Researcher: The target is the anti-sigma factor antagonist from a Phycisphaerae bacterium, possibly just one domain of it: MKMDWEQHKRGAVLRLSGEFTIDDSESMRRRCKQWMDESNTGLIVECSDLERMDSSGLDAMLWLQEELDRRGLTMRLVALSGQPAIAMAVTRLDRRFQLNETVEMAARQMGGARWGGQAA

The starting nanobody, numbered sequentially along its chain, is: QVQLQESGGGLVQAGGSLRLSCAASGSISSNYIMGWYRQAPGKQRELVAAISSSGIIFYANSVKGRFTISRDNAANTVYLQMNSLKPEDTAVYYCNVAFLIGGLVEVEYWGQGTQVTVSS

The two are predicted to dock like this:
């Protein structure tokens, strides 16, 4: 799985591509933890090129949501489709996450509340 | 309205096999997921396997390699072939159909369940 980061003042966009399986879980958690320790902003996870998630990938995404929530930060998933959308639906995790079709839509909905961590 | 009828449950020795069937009748959306969930006494209901209207398949890690989900589109029927059964597979198995809107489960229907008991 490939992860590409784009940091902005209000928040970050993380683009996921490829397959998110047990082989990616530890490295994903480690990189996201490092990002959270270096940045204190909300997150949009862009999933248009994410092709597959198994149960381990789903657990890692839930962990990421919970870690951001503990820090008072928000996360939204964008452009979730195909097998990953099915995986979310059948595991009943679709209600755990906030979903949008585009980064612009997610950013607008997060704009009424800080993406997280940004002070006046 | 959708009605689901499960069949094929029963008592089997460890290492044995069973095949579950679930026939759906009524108004079936073209964008659906059908699948099997199970609930053991004192536990929460958990996903076993699911298949979408486009043929995307998802398995829980605990059954991957032992169980196979398939469908007959003409009969709106899904099957679960359960091989190498273990006592831990003992549960009531429920058929489910879910209709998705915007990546979320908006409508779903459940069967009454069929008991699977695996003895050592």
């Amino acid at each position: 799985m490939k992860m590409d980061w784009e940091q902005h003042k209000r928040g970050a966009v993380l683009r996921l591509s490829g397959e998110f399986t047990i082989d990616d879980s530890e490295s994903m958690r480690r990189r996201c933890k490092q990002w959270m320790d270096e940045s204190n902003t909300g997150l949009i996870v862009e999933c248009s090129d994410l092709e597959r998630m198994d149960s381990s990938g789903l657990d890692a995404m839930l962990w990421l949501q919970e870690e951001l929530d503990r820090r008072g930060l928000t996360m939204r998933l964008v452009a979730l489709s195909g097998q990953p959308a099915i995986a979310m639906a059948v595991t009943r995790l679709d209600r755990r996450f906030q979903l949008n079709e585009t980064v612009e839509m997610a950013a607008r909905q997060m704009g009424g509340a800080r993406w997280g961590g940004q002070a006046a | 309205q959708v009605q689901l009828q499960e069949s094929g449950g029963g008592l089997v020795q460890a290492g044995g096999s069973l095949r579950l069937s679930c026939a759906a009748s009524g108004s079936i959306s073209s964008n659906y997921i059908m699948g099997w969930y199970r609930q053991a006494p004192g536990k929460q209901r958990e996903l076993v396997a699911a298949i979408s209207s486009s043929g995307i398949i998802f398995y829980a890690n605990s059954v991957k390699g032992r169980f196979t989900i398939s469908r007959d589109n003409a009969a709106n029927t899904v099957y679960l072939q359960m091989n190498s059964l273990k006592p831990e597979d003992t549960a009531v198995y429920y058929c489910n159909v879910a209709f998705l809107i915007g990546g979320l489960v908006e409508v779903e229907y459940w069967g009454q369940g069929t008991q699977v008991t695996v003895s050592s």

Modeller: Every structure and every effect on binding here comes from computation, not experiment.

Researcher: What do I56→F and F58→L do together in the nanobody's CDR2?

Modeller: Predicted affinity falls. In the starting design, I56 lies against the target's G82, Q83 and I86, while F58 covers a patch including A87 and V90. Both replacements stay hydrophobic but change shape. The variant has no reliable placement, so I can't say which matters, and the start remains the baseline.

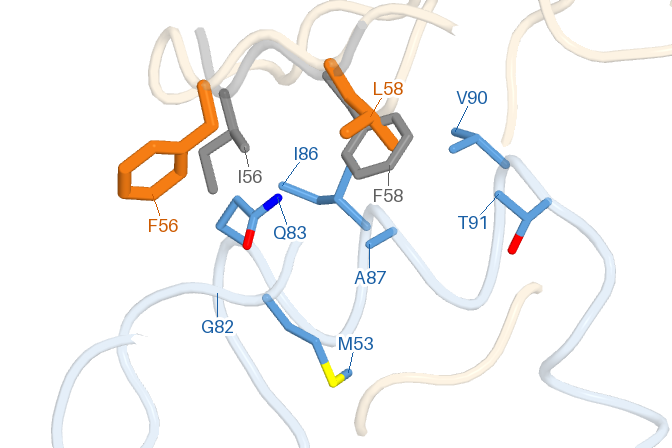
I56→F and F58→L near the target's Q83, I86 and V90, with old side chains gray, new ones orange and target residues blue. Each close-up shows one of several predicted models, with close polar atoms joined by dashes; the text goes by what most predictions agree on, which may be fewer bonds.

Researcher: And G103→V, in CDR3?

Modeller: Computed binding goes up. The glycine only grazes the target's D94 and L99, whereas valine rests on A85 in the helix, probably burying more nonpolar surface. The binder's V105 also gains contact with the target's D94, while its F58 loses T91. This variant becomes the baseline.

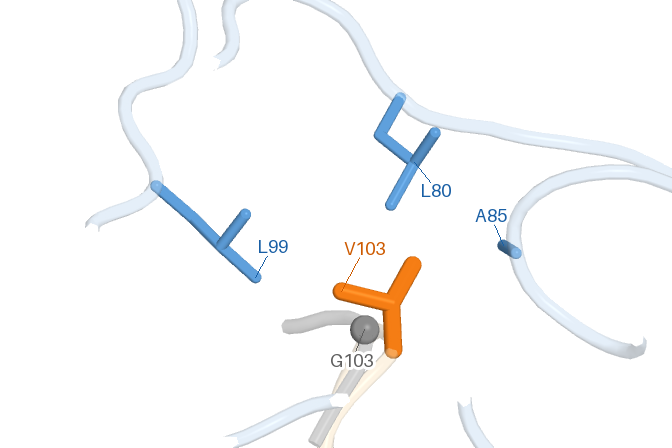
G103→V with the target's L80, A85 and L99.

Researcher: What about L100→Y in the same loop?

Modeller: It ranks far worse. The leucine just brushes the target's A89, and the tyrosine variant has no dependable binding geometry. So light a contact doesn't explain the drop, though leucine may help shape CDR3. The baseline keeps L100.

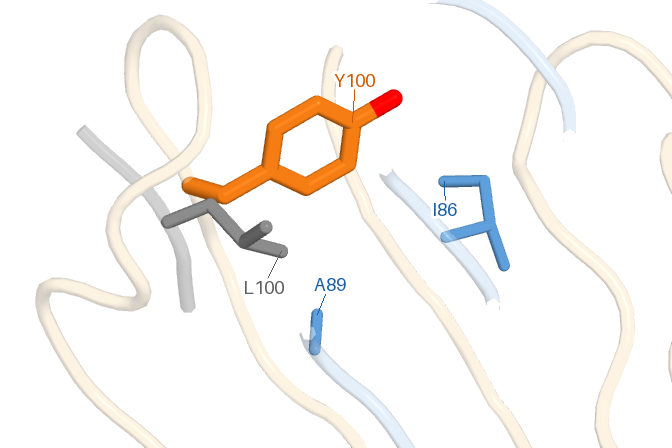
L100→Y beside the target's I86 and A89.

Researcher: Suppose I33→M in CDR1 comes with L104→Y in CDR3.

Modeller: The calculation strongly disfavors that pair. I33 sits against I86 and V90 on the target's helix, and L104 against D94 and R95 in its loop. Both regions are altered at once and the complex becomes uncertain, so neither mutation can be singled out. Neither is kept.

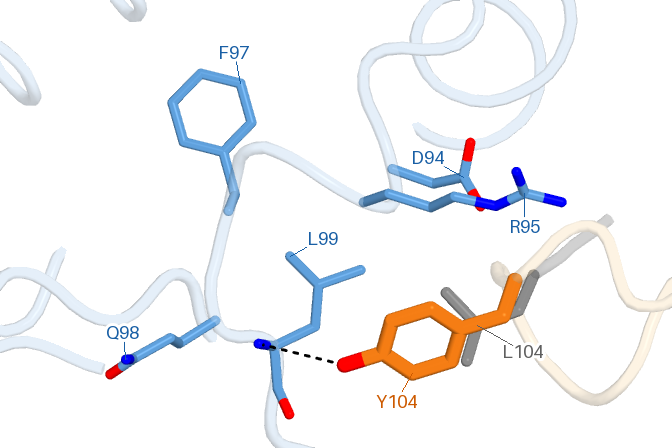
L104→Y near the target's D94, R95 and L99.

Researcher: What happens with I33→G alone?

Modeller: Predicted affinity falls sharply, and no trustworthy arrangement emerges. Glycine removes the side chain that covers the target's I86 and V90, and it makes the backbone more flexible. I infer that isoleucine's fit against this hydrophobic patch matters. I33 stays.

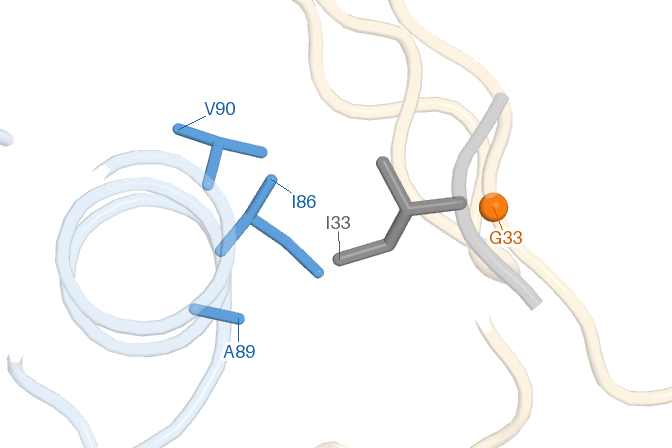
I33→G laid onto the earlier design's pose, with the target's I86, A89 and V90.

Researcher: How do S52→F and I57→S fare in CDR2?

Modeller: Computed binding goes down a long way. The small S52 tucks against the target's I86, and I57 only skims Q83. A phenyl ring might crowd I86, or losing isoleucine might unsettle the loop, but the variant's placement is too doubtful to tell. The baseline is unchanged.

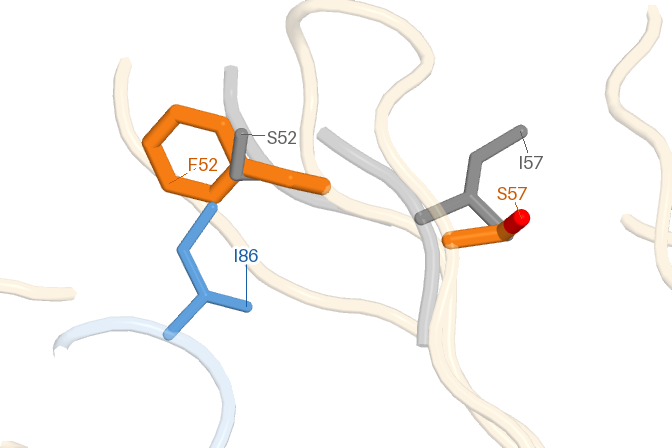
S52→F and I57→S with the target's I86.

Researcher: Take I57→P in CDR2 with L104→W in CDR3.

Modeller: That variant ranks much worse, without a credible docked structure. Proline restricts the backbone where I57 lightly meets the target's Q83, and tryptophan puts a broad ring where leucine fits against D94 and R95. Either could be responsible, and both are dropped.

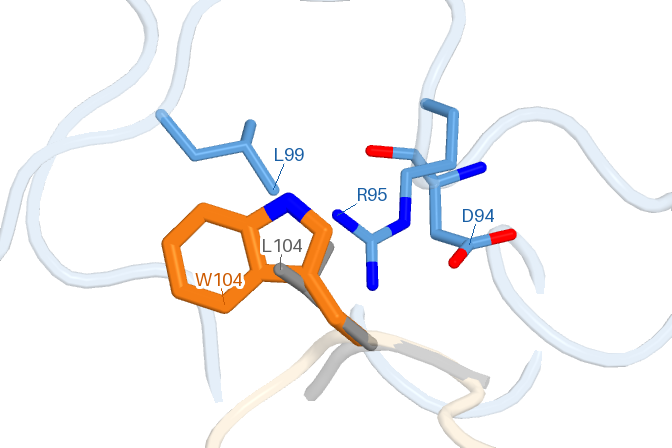
L104→W near the target's D94, R95 and L99.

Researcher: What of I56→V in CDR2 and L100→P in CDR3?

Modeller: The calculation disfavors them. The shorter valine keeps the target's Q83 and I86 but loses G82, and proline gives up the faint touch on A89. The binder's S52 also leaves I86, and its L104 leaves D94 and R95. There are gains, including a salt bridge from framework K64 to the target's D54, but apparently they don't compensate. The baseline stands.

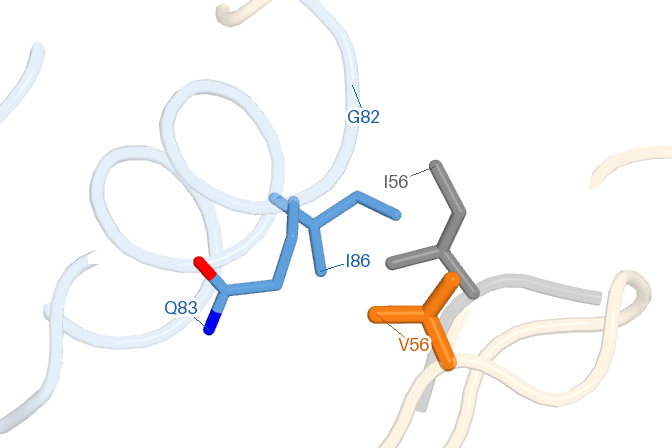
I56→V with the target's G82, Q83 and I86.

Researcher: And F58→V in CDR2, paired with E108→D in CDR3?

Modeller: Predicted affinity rises. Phenylalanine contacts the target's A87 and V90, while valine contacts I86 and V90. Aspartate preserves the salt bridge to the target's R92 with a shorter side chain. A compact group may suit the helix, or a less flexible acid may suit the arginine, but the credit can't be divided. Both join the baseline.

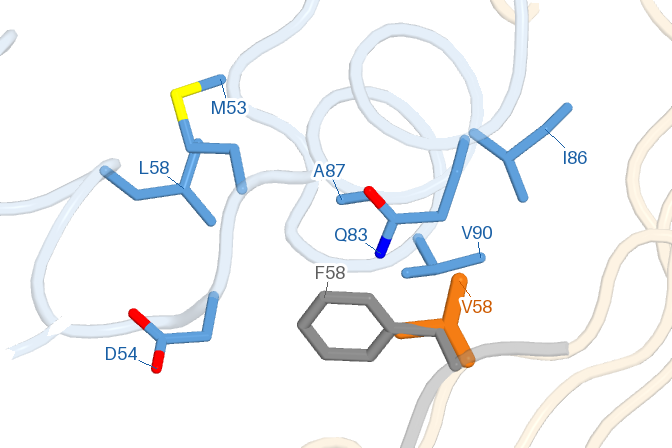
F58→V with the target's I86, A87 and V90.

Researcher: How about I56→L in CDR2 with L104→G in CDR3?

Modeller: Computed binding goes down steeply. Leucine at 56 holds the target's G82 and I86 but misses Q83. Glycine at 104 hardly reaches D94 and loses R95, and the binder's I-free neighbor V105 loses its side-chain contact with D94. Its V103 picks up the target's L80 and L99, yet the thinner cover over D94 and R95 plausibly costs more. Neither mutation is adopted.

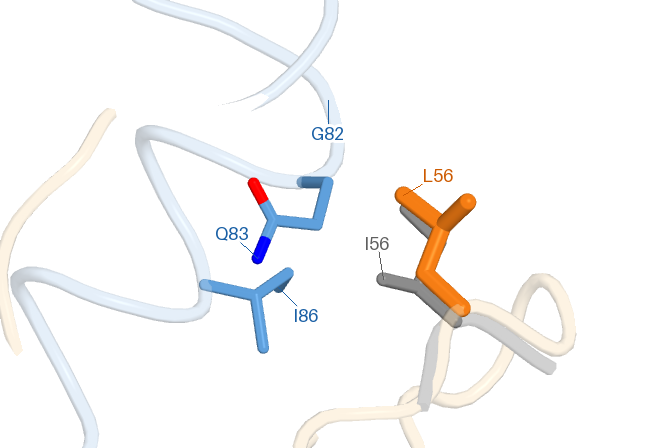
I56→L beside the target's G82, Q83 and I86.

Researcher: What does I56→T in CDR2 do alongside E106→Y in CDR3?

Modeller: The pair ranks far worse and can't be placed with confidence. Threonine brings a hydroxyl to where isoleucine covers the target's G82, Q83 and I86, and tyrosine removes a negative charge at the edge of R95. Either might hurt, so the baseline retains I56 and E106.

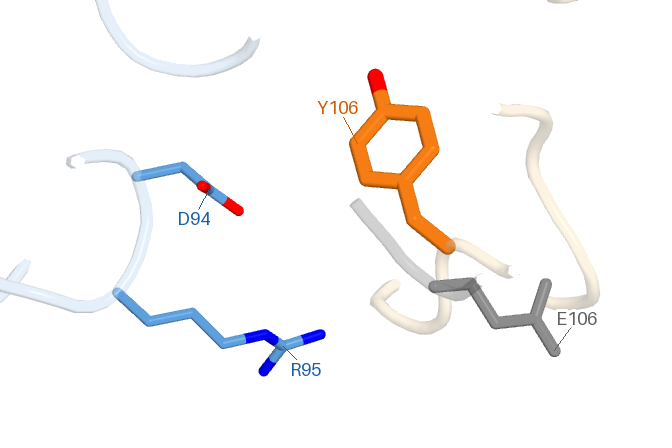
E106→Y laid onto the earlier design's pose, near the target's D94 and R95.

Researcher: And L100→F with L104→Q, both in CDR3?

Modeller: Predicted affinity falls a great deal. Phenylalanine, like leucine, only brushes the target's I86 and A89. Glutamine leaves D94 and R95 for L99, which the binder's V103 also reaches. The clearer loss is at 104, but tyrosine alone at 100 is also strongly disfavored, so the ring may contribute. Both leucines stay.

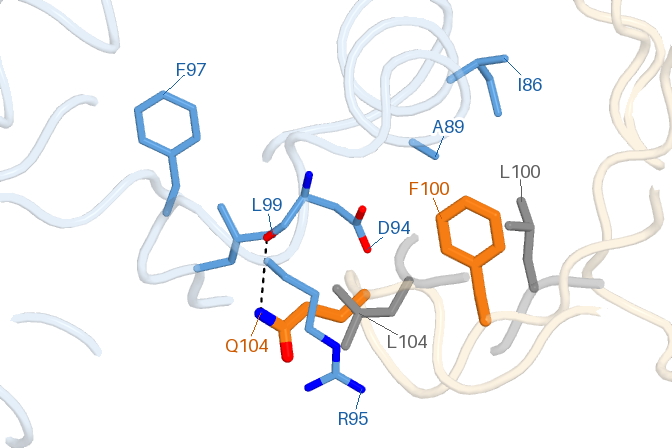
L100→F and L104→Q with the target's I86, A89, D94, R95 and L99.

Researcher: What about D108→Y by itself, in CDR3?

Modeller: The calculation disfavors it heavily, leaving no convincing complex. Aspartate, like the original glutamate, forms a salt bridge with the target's R92, which neutral, bulky tyrosine cannot do. That suggests the position needs an acid, and D108 remains.

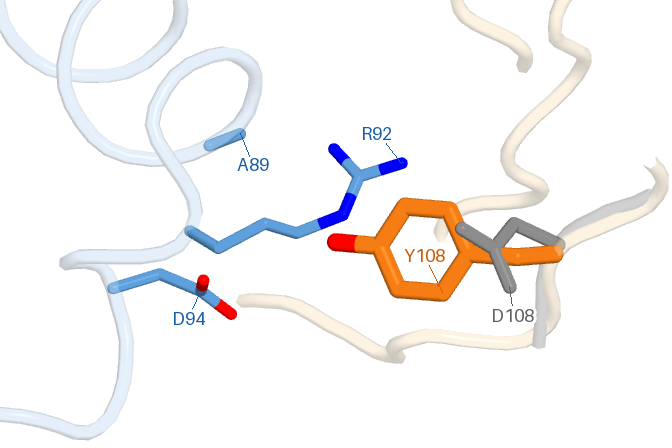
D108→Y laid onto the earlier design's pose, with the target's A89, R92 and D94.

Researcher: How do V105→I and E106→D in CDR3 compare with the baseline?

Modeller: They rank better. Isoleucine keeps valine's contacts with the target's A89 and D94, along with the backbone hydrogen bonds to D94 and R95, and it also reaches R92. Aspartate at 106 stays on the fringe of R95, as glutamate does. The added packing is the likelier cause, though no variant separates the two. Both are carried forward.

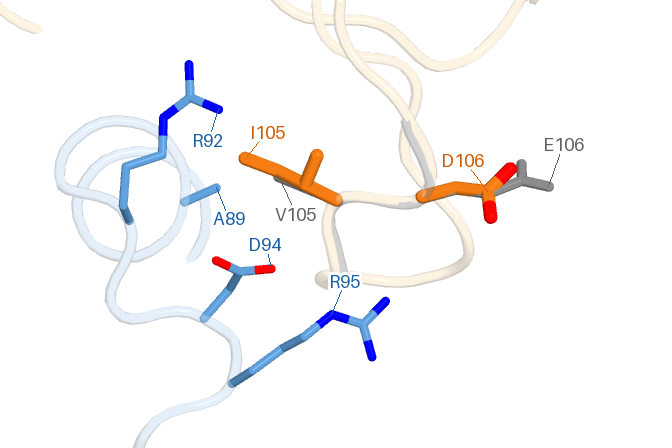
V105→I and E106→D with the target's A89, R92, D94 and R95.

Researcher: What does S29→P do in CDR1?

Modeller: Computed binding goes down markedly, and the binding mode becomes unclear. The serine makes no lasting contact with the target, so contacts don't explain this. Proline may distort the loop that carries the binder's I33. The serine stays.

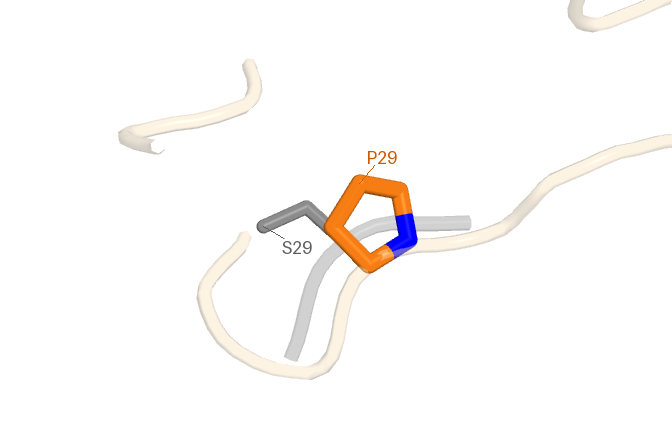
S29→P laid onto the earlier design's pose, with no target residue close enough to draw.

Researcher: And A98→L with F99→I, early in CDR3?

Modeller: Predicted affinity is about the same. Neither original residue consistently touches the target. In the variant, L98 meets the target's D54 and I99 still has no regular partner. The nanobody also sits differently, so the new contact isn't simply an addition to the old interface. The baseline holds.

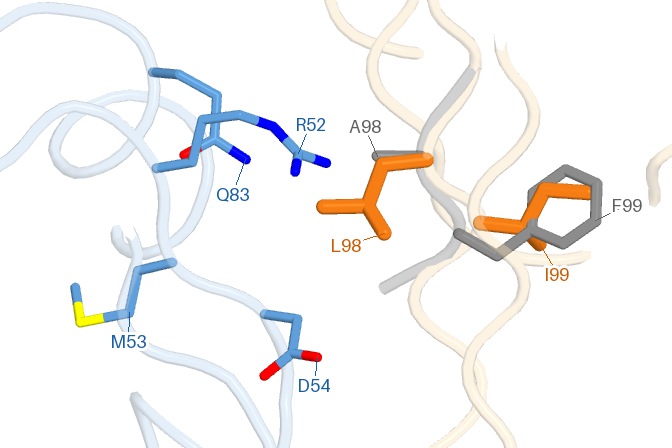
A98→L and F99→I with the old binder laid onto the new pose, near the target's R52, M53, D54 and Q83.

Researcher: What happens with A50→V in CDR2?

Modeller: It ranks far worse, with no well-defined complex. Alanine's methyl group sits against the target's V90, which the binder's I33, L47 and V58 also surround. There is probably no room for a branched side chain, so A50 is kept.

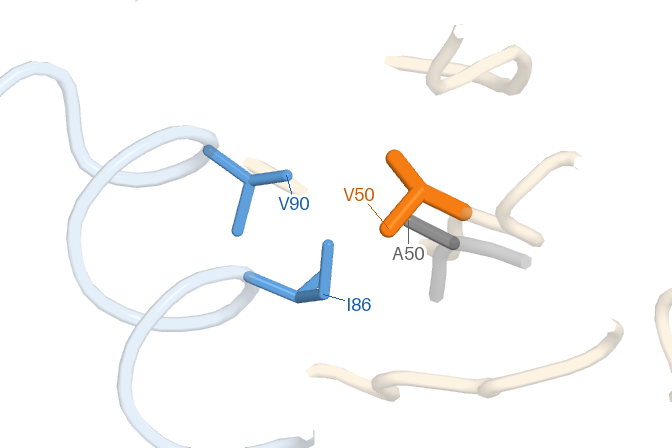
A50→V beside the target's I86 and V90.

Researcher: Which design comes out best overall?

Modeller: The one carrying F58→V, G103→V, V105→I, E106→D and E108→D. It ranks far better than the start, though its predicted interface is only moderately confident. Its sequence is: QVQLQESGGGLVQAGGSLRLSCAASGSISSNYIMGWYRQAPGKQRELVAAISSSGIIVYANSVKGRFTISRDNAANTVYLQMNSLKPEDTAVYYCNVAFLIGVLIDVDYWGQGTQVTVSS

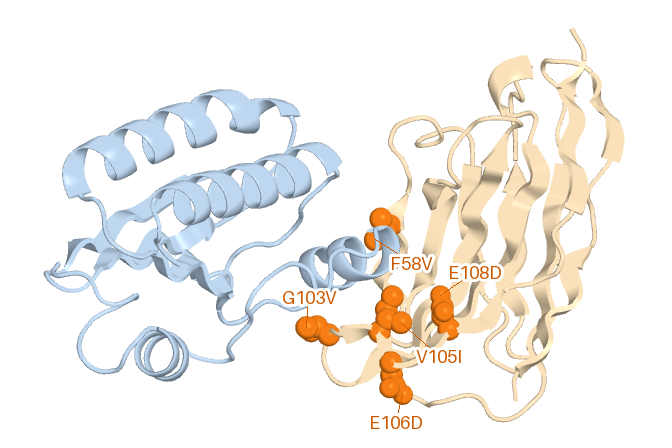
The whole final complex, with the target pale blue, the binder pale orange and side chains that differ from the start as orange spheres.

Researcher: What does this target want from a binder?

Modeller: The predictions favor closely fitted, mostly aliphatic side chains over the target's helix from A85 to V90. The binder's I33, I56 and V58 supply them around I86, with small residues at 50 and 52, L47 against V90 and V103 against A85.

In the adjoining target loop, R92 is best met by an acid at binder position 108, with hydrogen bonds from Y37 and N96. Y37 also bonds to the backbone of V90. The binder's L104 and I105 cover the target's D94 and R95, with backbone hydrogen bonds from 105.

The calculation argues against glycine at 33, valine at 50, tyrosine at 100 or 108, and proline at 29, even though 29 lies off the interface. Every variant that replaces I56 or L104 also ranks worse, but always with a second mutation, so the case for keeping those two is suggestive. Overall, the predictions favor modest changes in size that preserve the helix packing and the salt bridge, and new aromatic rings and prolines are best avoided at the positions tried.